User: How does a small helical binder cover a greasy patch without stranding the charged groups around it? The target is an Asp23/Gls24 family envelope stress response protein from Eubacteriales.

Target sequence: MEKRSNKPVGSIKVSDSVIVKMAELATAEIDGVYCRGQAPAPSNTRSKVLGPVRARLGAETAEIHVDIIVLEGYNAVNVAENVQKSIKSAIQSMTNFTVTKVDVNVAGIKFKESAE

Starting minibinder: SPVEEERAVIIGVTKKSREAMRQAGDTRAAARAQRILDGLQGADKVTQADLDRALARTHRIMMA

The two are predicted to dock like this:
């Protein structure tokens, strides 16, 4: 009777703030990534999207840049690669964006005793 | 408003997730996505926390 294919809306207006949050979620689920989910942004920055995860959006493309801290005992290269895969998968499966670049910077190591 | 703009984006993301789960034959995941949509589309007002929770739930559906 009714064969409705869901025509792609083609216009998911995806703001960079949502893309950044998706990348943060994808990063946080990877074993070996230190998640410090507390320290509030201390100062009035020009853009909230310029935190540790940043996105550069084109018409239907996304470039993602993320800084991570890797837990002691994990292989930083492996963790970074897993973060890249997770971010690309999340964004491409949940949006119409093509992820053209995921740049993962390992900014430090979280040691077990204390993180000075 | 920024919250209402983000609400519309997250509705779209969740609809795409629902369709992906339907296409994969995962009817339970699609039903979970539908419940998120019902909450987002049926609420008179949503908070930023509501939106963050909805996005995280949609993410878990897609990445589980």
């Amino acid at each position: 009777m009714e064969k409705r294919s869901n025509k792609p809306v083609g216009s998911i207006k995806v703001s960079d703030s949502v893309i950044v949050k998706m990348a943060e979620l994808a990063t946080a689920e990877i074993d070996g990534v230190y998640c410090r989910g507390q320290a509030p942004a201390p100062s009035n920055t020009r853009s909230k999207v310029l935190g540790p995860v940043r996105a550069r959006l084109g018409a239907e493309t996304a470039e993602i840049h993320v800084d991570i801290i890797v837990l002691e005992g994990y292989n930083a290269v492996n963790v970074a690669e897993n973060v890249q895969k997770s971010i690309k998968s999340a964004i491409q499966s949940m949006t119409n964006f093509t992820v053209t670049k995921v740049d993962v910077n390992v900014a430090g190591i979280k040691f077990k005793e204390s993180a000075e | 408003s920024p919250v209402e703009e983000e609400r519309a984006v997250i509705i779209g993301v969740t609809k795409k997730s629902r369709e992906a789960m339907r296409q994969a034959g995962d009817t339970r995941a699609a039903a979970r996505a539908q419940r998120i949509l019902d909450g987002l589309q049926g609420a008179d007002k949503v908070t930023q926390a509501d939106l963050d929770r909805a996005l995280a739930r949609t993410h878990r559906i897609m990445m589980a």

Advisor: Here it uses helices 1 and 3, which cover target V18, M22, L25 and M94 and meet the charges of K21 and E29. Every structure and binding effect discussed is computed, not measured.

User: Binder L55 touches target K21, M22 and L25, M62 touches S93 and M94, and E19 has no steady partner. Is binding predicted to loosen after E19->R + L55->M + M62->W?

Advisor: Yes, greatly, and no reliable pose emerges. Tryptophan may be too bulky, but the three substitutions cannot be separated.

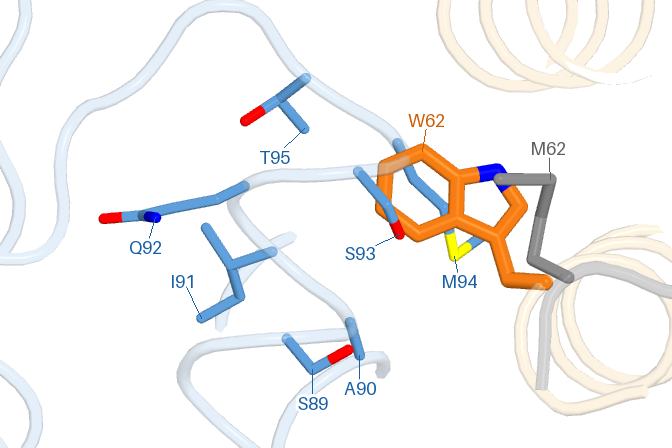
M62->W overlaid on the starting pose near target S93 and M94, with old side chains gray, new ones orange and target residues blue. Each close-up shows one of several predicted models, with close polar atoms joined by dashes; the text goes by what most predictions agree on, which may be fewer bonds.

User: T58 touches target M94, while H59 contacts L25 and A26 and hydrogen-bonds to E29. How does T58->E + H59->V compare with the start?

Advisor: Far behind in predicted binding, with no dependable pose. Glutamate probably suits the nonpolar M94 poorly, and valine cannot make histidine's hydrogen bond.

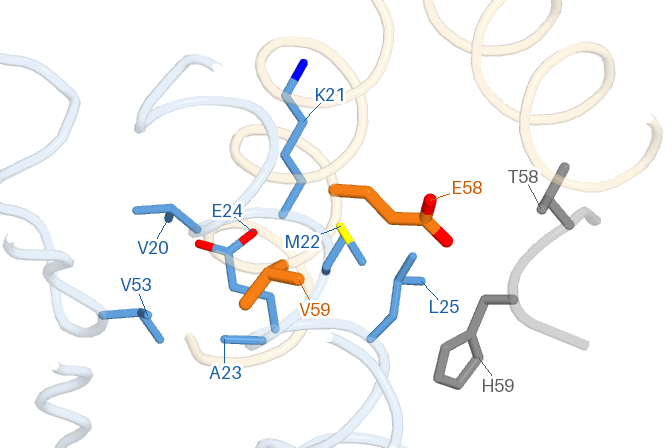
T58->E + H59->V overlaid on the starting pose near target M22 and L25.

User: R7 has no steady partner, and V9 touches target V14 and V18. Does R7->K + V9->I + H59->F outperform the start?

Advisor: Yes, it is predicted to, and becomes the current lead. I9 adds target S15, and F59 spans L25, A26, E29, A90 and M94, while K7 stays unengaged. Broader packing plausibly outweighs the lost hydrogen bonds to target E29 and N96, though no substitution is isolated.

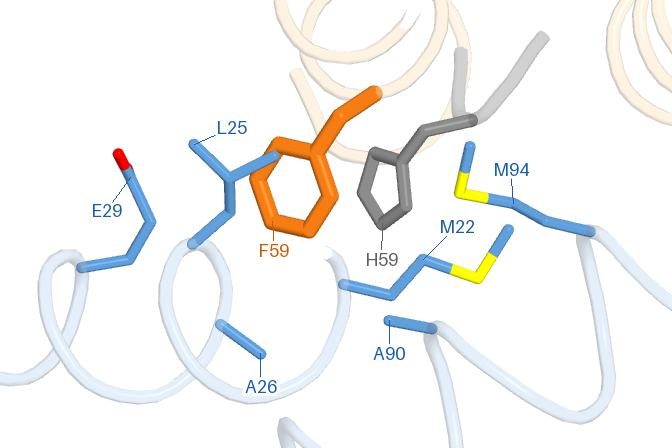
H59->F among target L25, A26, E29, A90 and M94.

User: P2 grazes target V14, and F59 covers that patch. Is P2->A + F59->Y stronger or weaker than the current lead?

Advisor: Neither; predicted binding is about equal, so the lead stands. Y59 keeps the packing and hydrogen-bonds to target E29, perhaps only replacing a bond to water. A2 makes no steady contact.

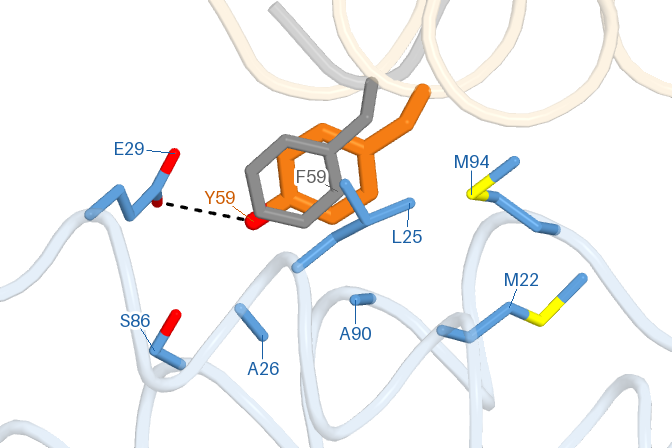
F59->Y near target L25, E29 and M94.

User: E6 touches target V14 and V18 and salt-bridges K21, which Q48 brushes. True or false: E6->D + Q48->N + F59->Y boosts predicted affinity.

Advisor: False; it stays about level, and the lead is kept. D6 trades the salt bridge for hydrogen bonds to target S15 and S17, N48 disengages, and Y59 again bonds to E29. A new bridge from binder E5 to target K13 may help compensate.

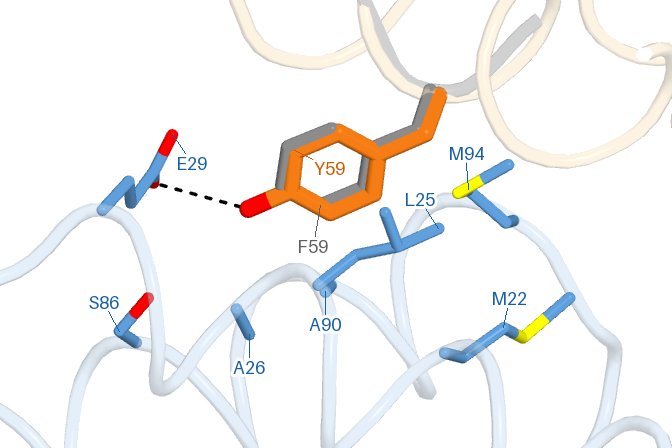
F59->Y near target E29 and A90, with the old binder overlaid on the new pose.

User: M63 rests on target S89 and A90. With E6's bridge also at stake, is binding expected to loosen after E6->Y + M63->H?

Advisor: Yes, sharply. Y6 touches only target V18, and H63 meets A90 and M94. Binder D52 also loses its bridge, so target K21 loses both acidic partners, a likely cost.

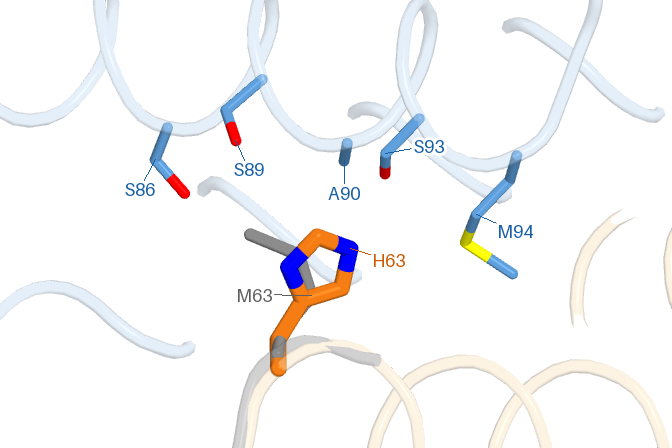
M63->H near target S89, A90 and M94.

User: I9 contacts target V14, S15 and V18, and I10 skims V18. How does I9->T + I10->R stack up?

Advisor: Far behind the current lead, by prediction, with no trustworthy pose. Both put polar groups near target valines, where burying them is probably expensive.

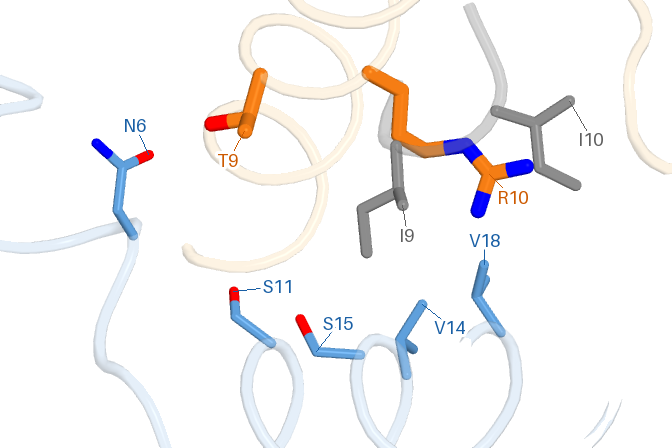
I9->T + I10->R overlaid on the lead's pose near target V14 and V18.

User: K16 lies against target M94 and T95, and A20 has no steady partner. Does K16->I + A20->K outperform the current lead?

Advisor: Yes, in the prediction, and it takes over as lead. I16 packs against target I12 and T95, while K20 touches S93 and hydrogen-bonds to the backbone of Q92 and T95. Lysine suits exposed carbonyls at a helix end, though either substitution could drive the gain.

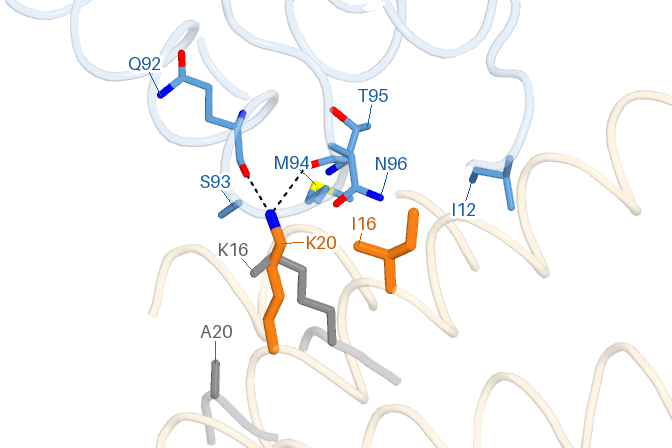
K16->I + A20->K beside target I12, Q92, S93 and T95.

User: L55 now contacts target V18, K21 and M22, and Q48 brushes K21. Is Q48->E + L55->R stronger or weaker?

Advisor: Much weaker, as modelled, and its placement is uncertain. Arginine would bring positive charge onto a greasy patch beside target K21, a plausible mismatch.

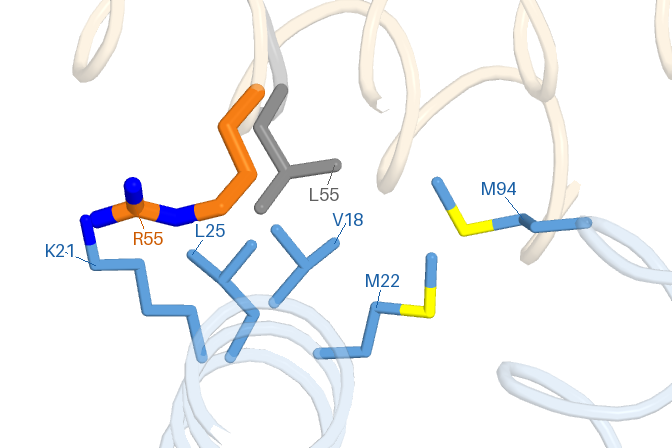
L55->R overlaid on the lead's pose near target V18, K21 and M22.

User: I16, K20 and M62 surround the target's S93 to T95 stretch. True or false: I16->T + K20->R + M62->F raises predicted affinity.

Advisor: False; it falls steeply. T16 only grazes target I12 and M94, R20 keeps S93 but lacks the backbone bonds, and F62 disengages. These losses probably add up.

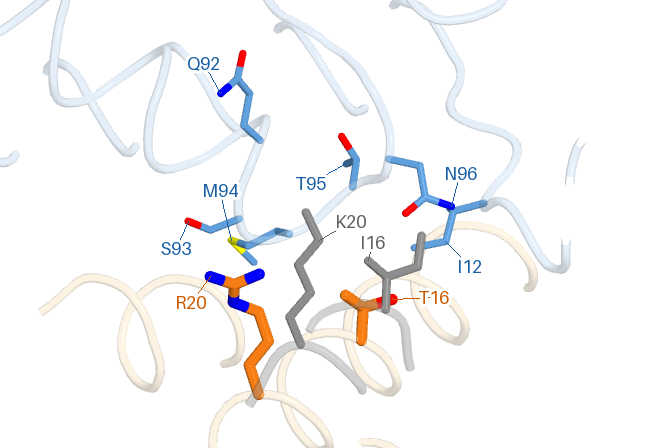
I16->T + K20->R near target I12, S93 and T95.

User: V13 touches target M22 and M94, T58 touches M94, and L55 covers V18, K21 and M22. Is binding predicted to loosen after V13->I + L55->D + T58->I?

Advisor: Yes, greatly, and the pose changes. I13 moves to target E24 and L25, I58 loses contact, and D55 bridges K21 and R36 but nears the like-charged E24. The new bridges apparently cannot replace the original packing.

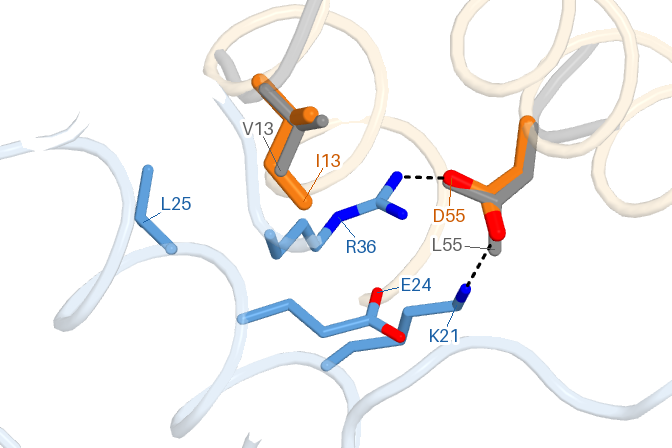
V13->I + L55->D near target K21, E24, L25 and R36, with the old binder overlaid on the new pose.

User: I10 skims target V18, I16 touches I12 and T95, and F59 spans L25 to M94. Where does I10->S + I16->L + F59->D stand?

Advisor: Far behind in predicted binding, without a credible pose. Aspartate is the likeliest culprit, replacing a well-packed ring with negative charge near target E29.

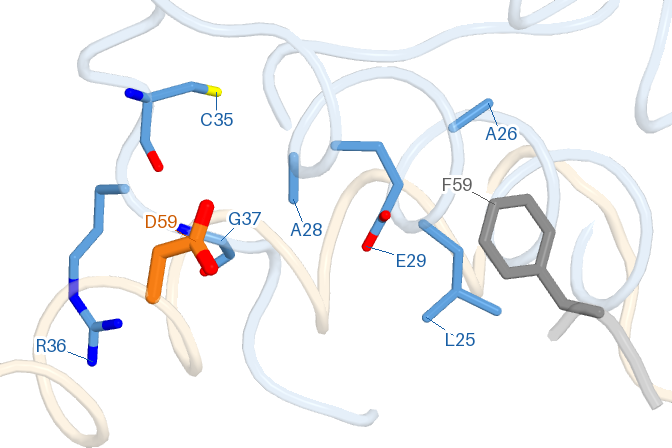
F59->D overlaid on the lead's pose near target L25, A26 and E29.

User: L55 and T58 contact target M22 and M94, respectively. Does L55->A + T58->P outperform the current lead?

Advisor: No, it is predicted to do far worse, and no pose is convincing. Alanine gives up nonpolar surface, and proline probably distorts helix 3.

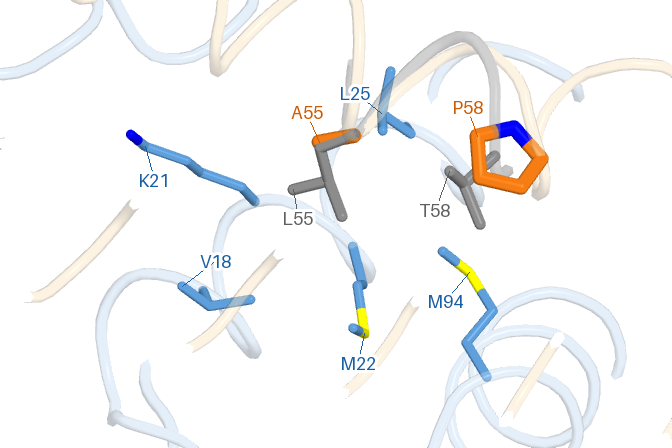
L55->A + T58->P overlaid on the lead's pose near target M22 and M94.

User: E6 and L55 both touch target V18 and K21. Is E6->D + L55->M stronger or weaker?

Advisor: Much weaker in the model. D6 finds no steady partner, M55 shifts from target V18 toward L25, and the contacts of binder D52 and A56 with K21 and L25 disappear. D6 was tolerated earlier, so methionine or the changed context may be responsible.

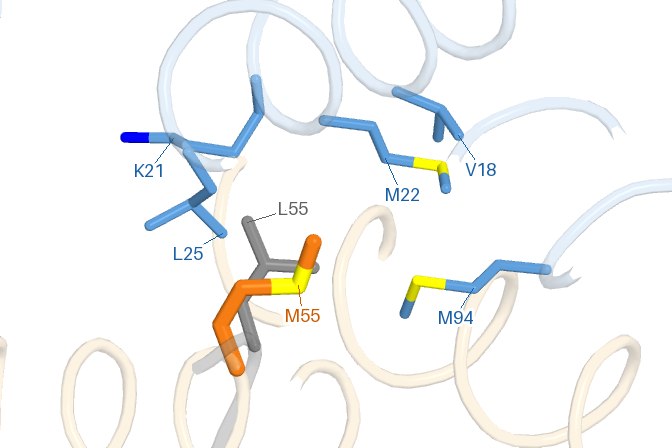
L55->M near target V18, K21, M22 and L25.

User: E6 bridges target K21, and F59 and M63 share A90. True or false: E6->R + F59->W + M63->Q improves predicted affinity.

Advisor: False; it drops a long way, leaving no reliable pose. Arginine could repel target K21, and tryptophan may be oversized.

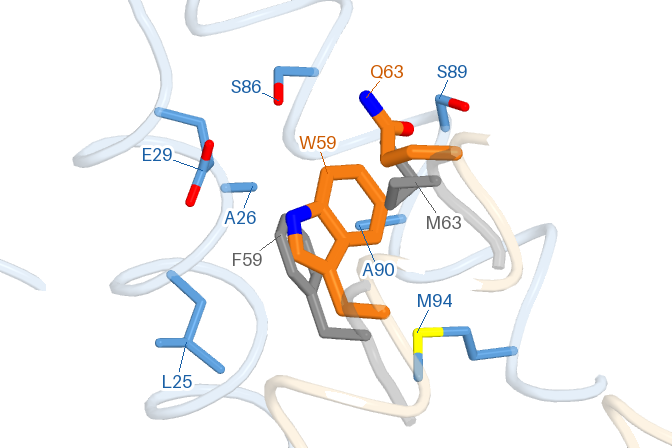
F59->W + M63->Q near target L25, E29 and A90.

User: E6 and I10 meet target V18, while V13 touches M22 and M94. Is binding expected to loosen after E6->G + I10->F + V13->T?

Advisor: Yes, severely, and the binder has no dependable placement. Glycine removes a salt bridge and may loosen the helix, while threonine brings a hydroxyl toward two methionines.

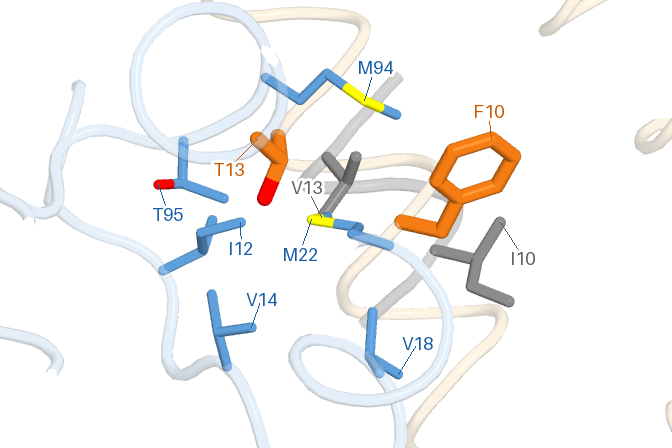
I10->F + V13->T overlaid on the lead's pose near target V18, M22 and M94.

User: I9 touches target V14, S15 and V18, Q48 brushes K21, and F59 reaches five residues. How does I9->T + Q48->A + F59->I compare?

Advisor: Its predicted binding trails the current lead badly. T9 loses target S15, and A48 only grazes R46. I59 contacts M22, L25 and M94 but misses A26, E29 and A90, suggesting that greasiness without the ring's reach is insufficient.

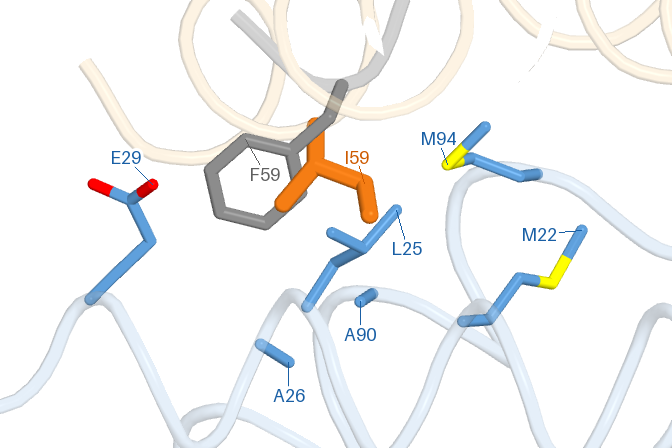
F59->I near target M22, L25 and M94.

User: E6 bridges target K21, and R60 bridges E29. Does E6->I + R60->T outperform the current lead?

Advisor: No, it is predicted to fall far short. I6 only skims target S15, S17 and V18, T60 disengages, and binder D52 releases K21. Losing three salt bridges is the likely reason.

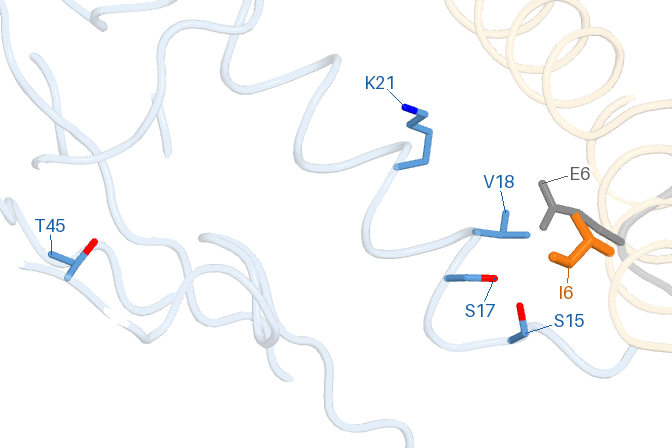
E6->I near target S15, S17, V18 and K21.

User: Which design is best overall, and what does this target want?

Advisor: The best carries R7->K + V9->I + K16->I + A20->K + H59->F. It is predicted to bind far better than the start, with a confidently modelled interface.

Final sequence: SPVEEEKAIIIGVTKISREKMRQAGDTRAAARAQRILDGLQGADKVTQADLDRALARTFRIMMA

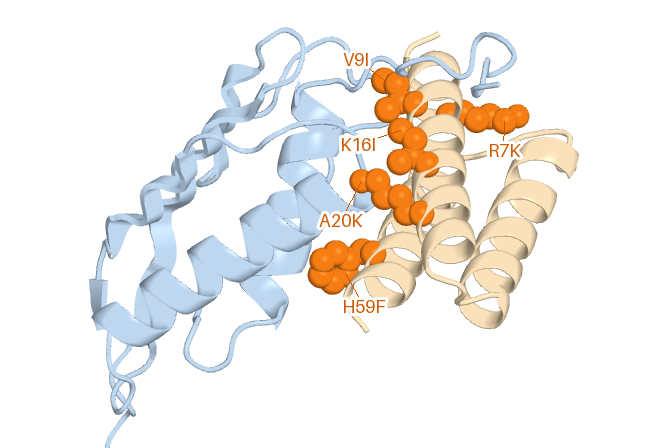
The final complex, with the target pale blue, the binder pale orange and side chains changed from the start as orange spheres.

The predictions favor nonpolar binder residues I9, V13, I16 and L55 against target I12, V14, V18, M22 and M94, with T58, M62 and M63 along the helix bearing A90 and M94. Binder position 59 suits phenylalanine or tyrosine, reaching from target L25 to M94. At the rim, they favor binder E6 and D52 facing target K21, R60 facing E29, and K20 bonding to the backbone of Q92 and T95.

They disfavor charge at binder positions 55, 58 or 59, threonine at 9, 13 or 16, large rings at 62, proline within helix 3, and leaving target K21 without an acidic partner. Every mutant combined substitutions, so these single-position preferences remain inferences.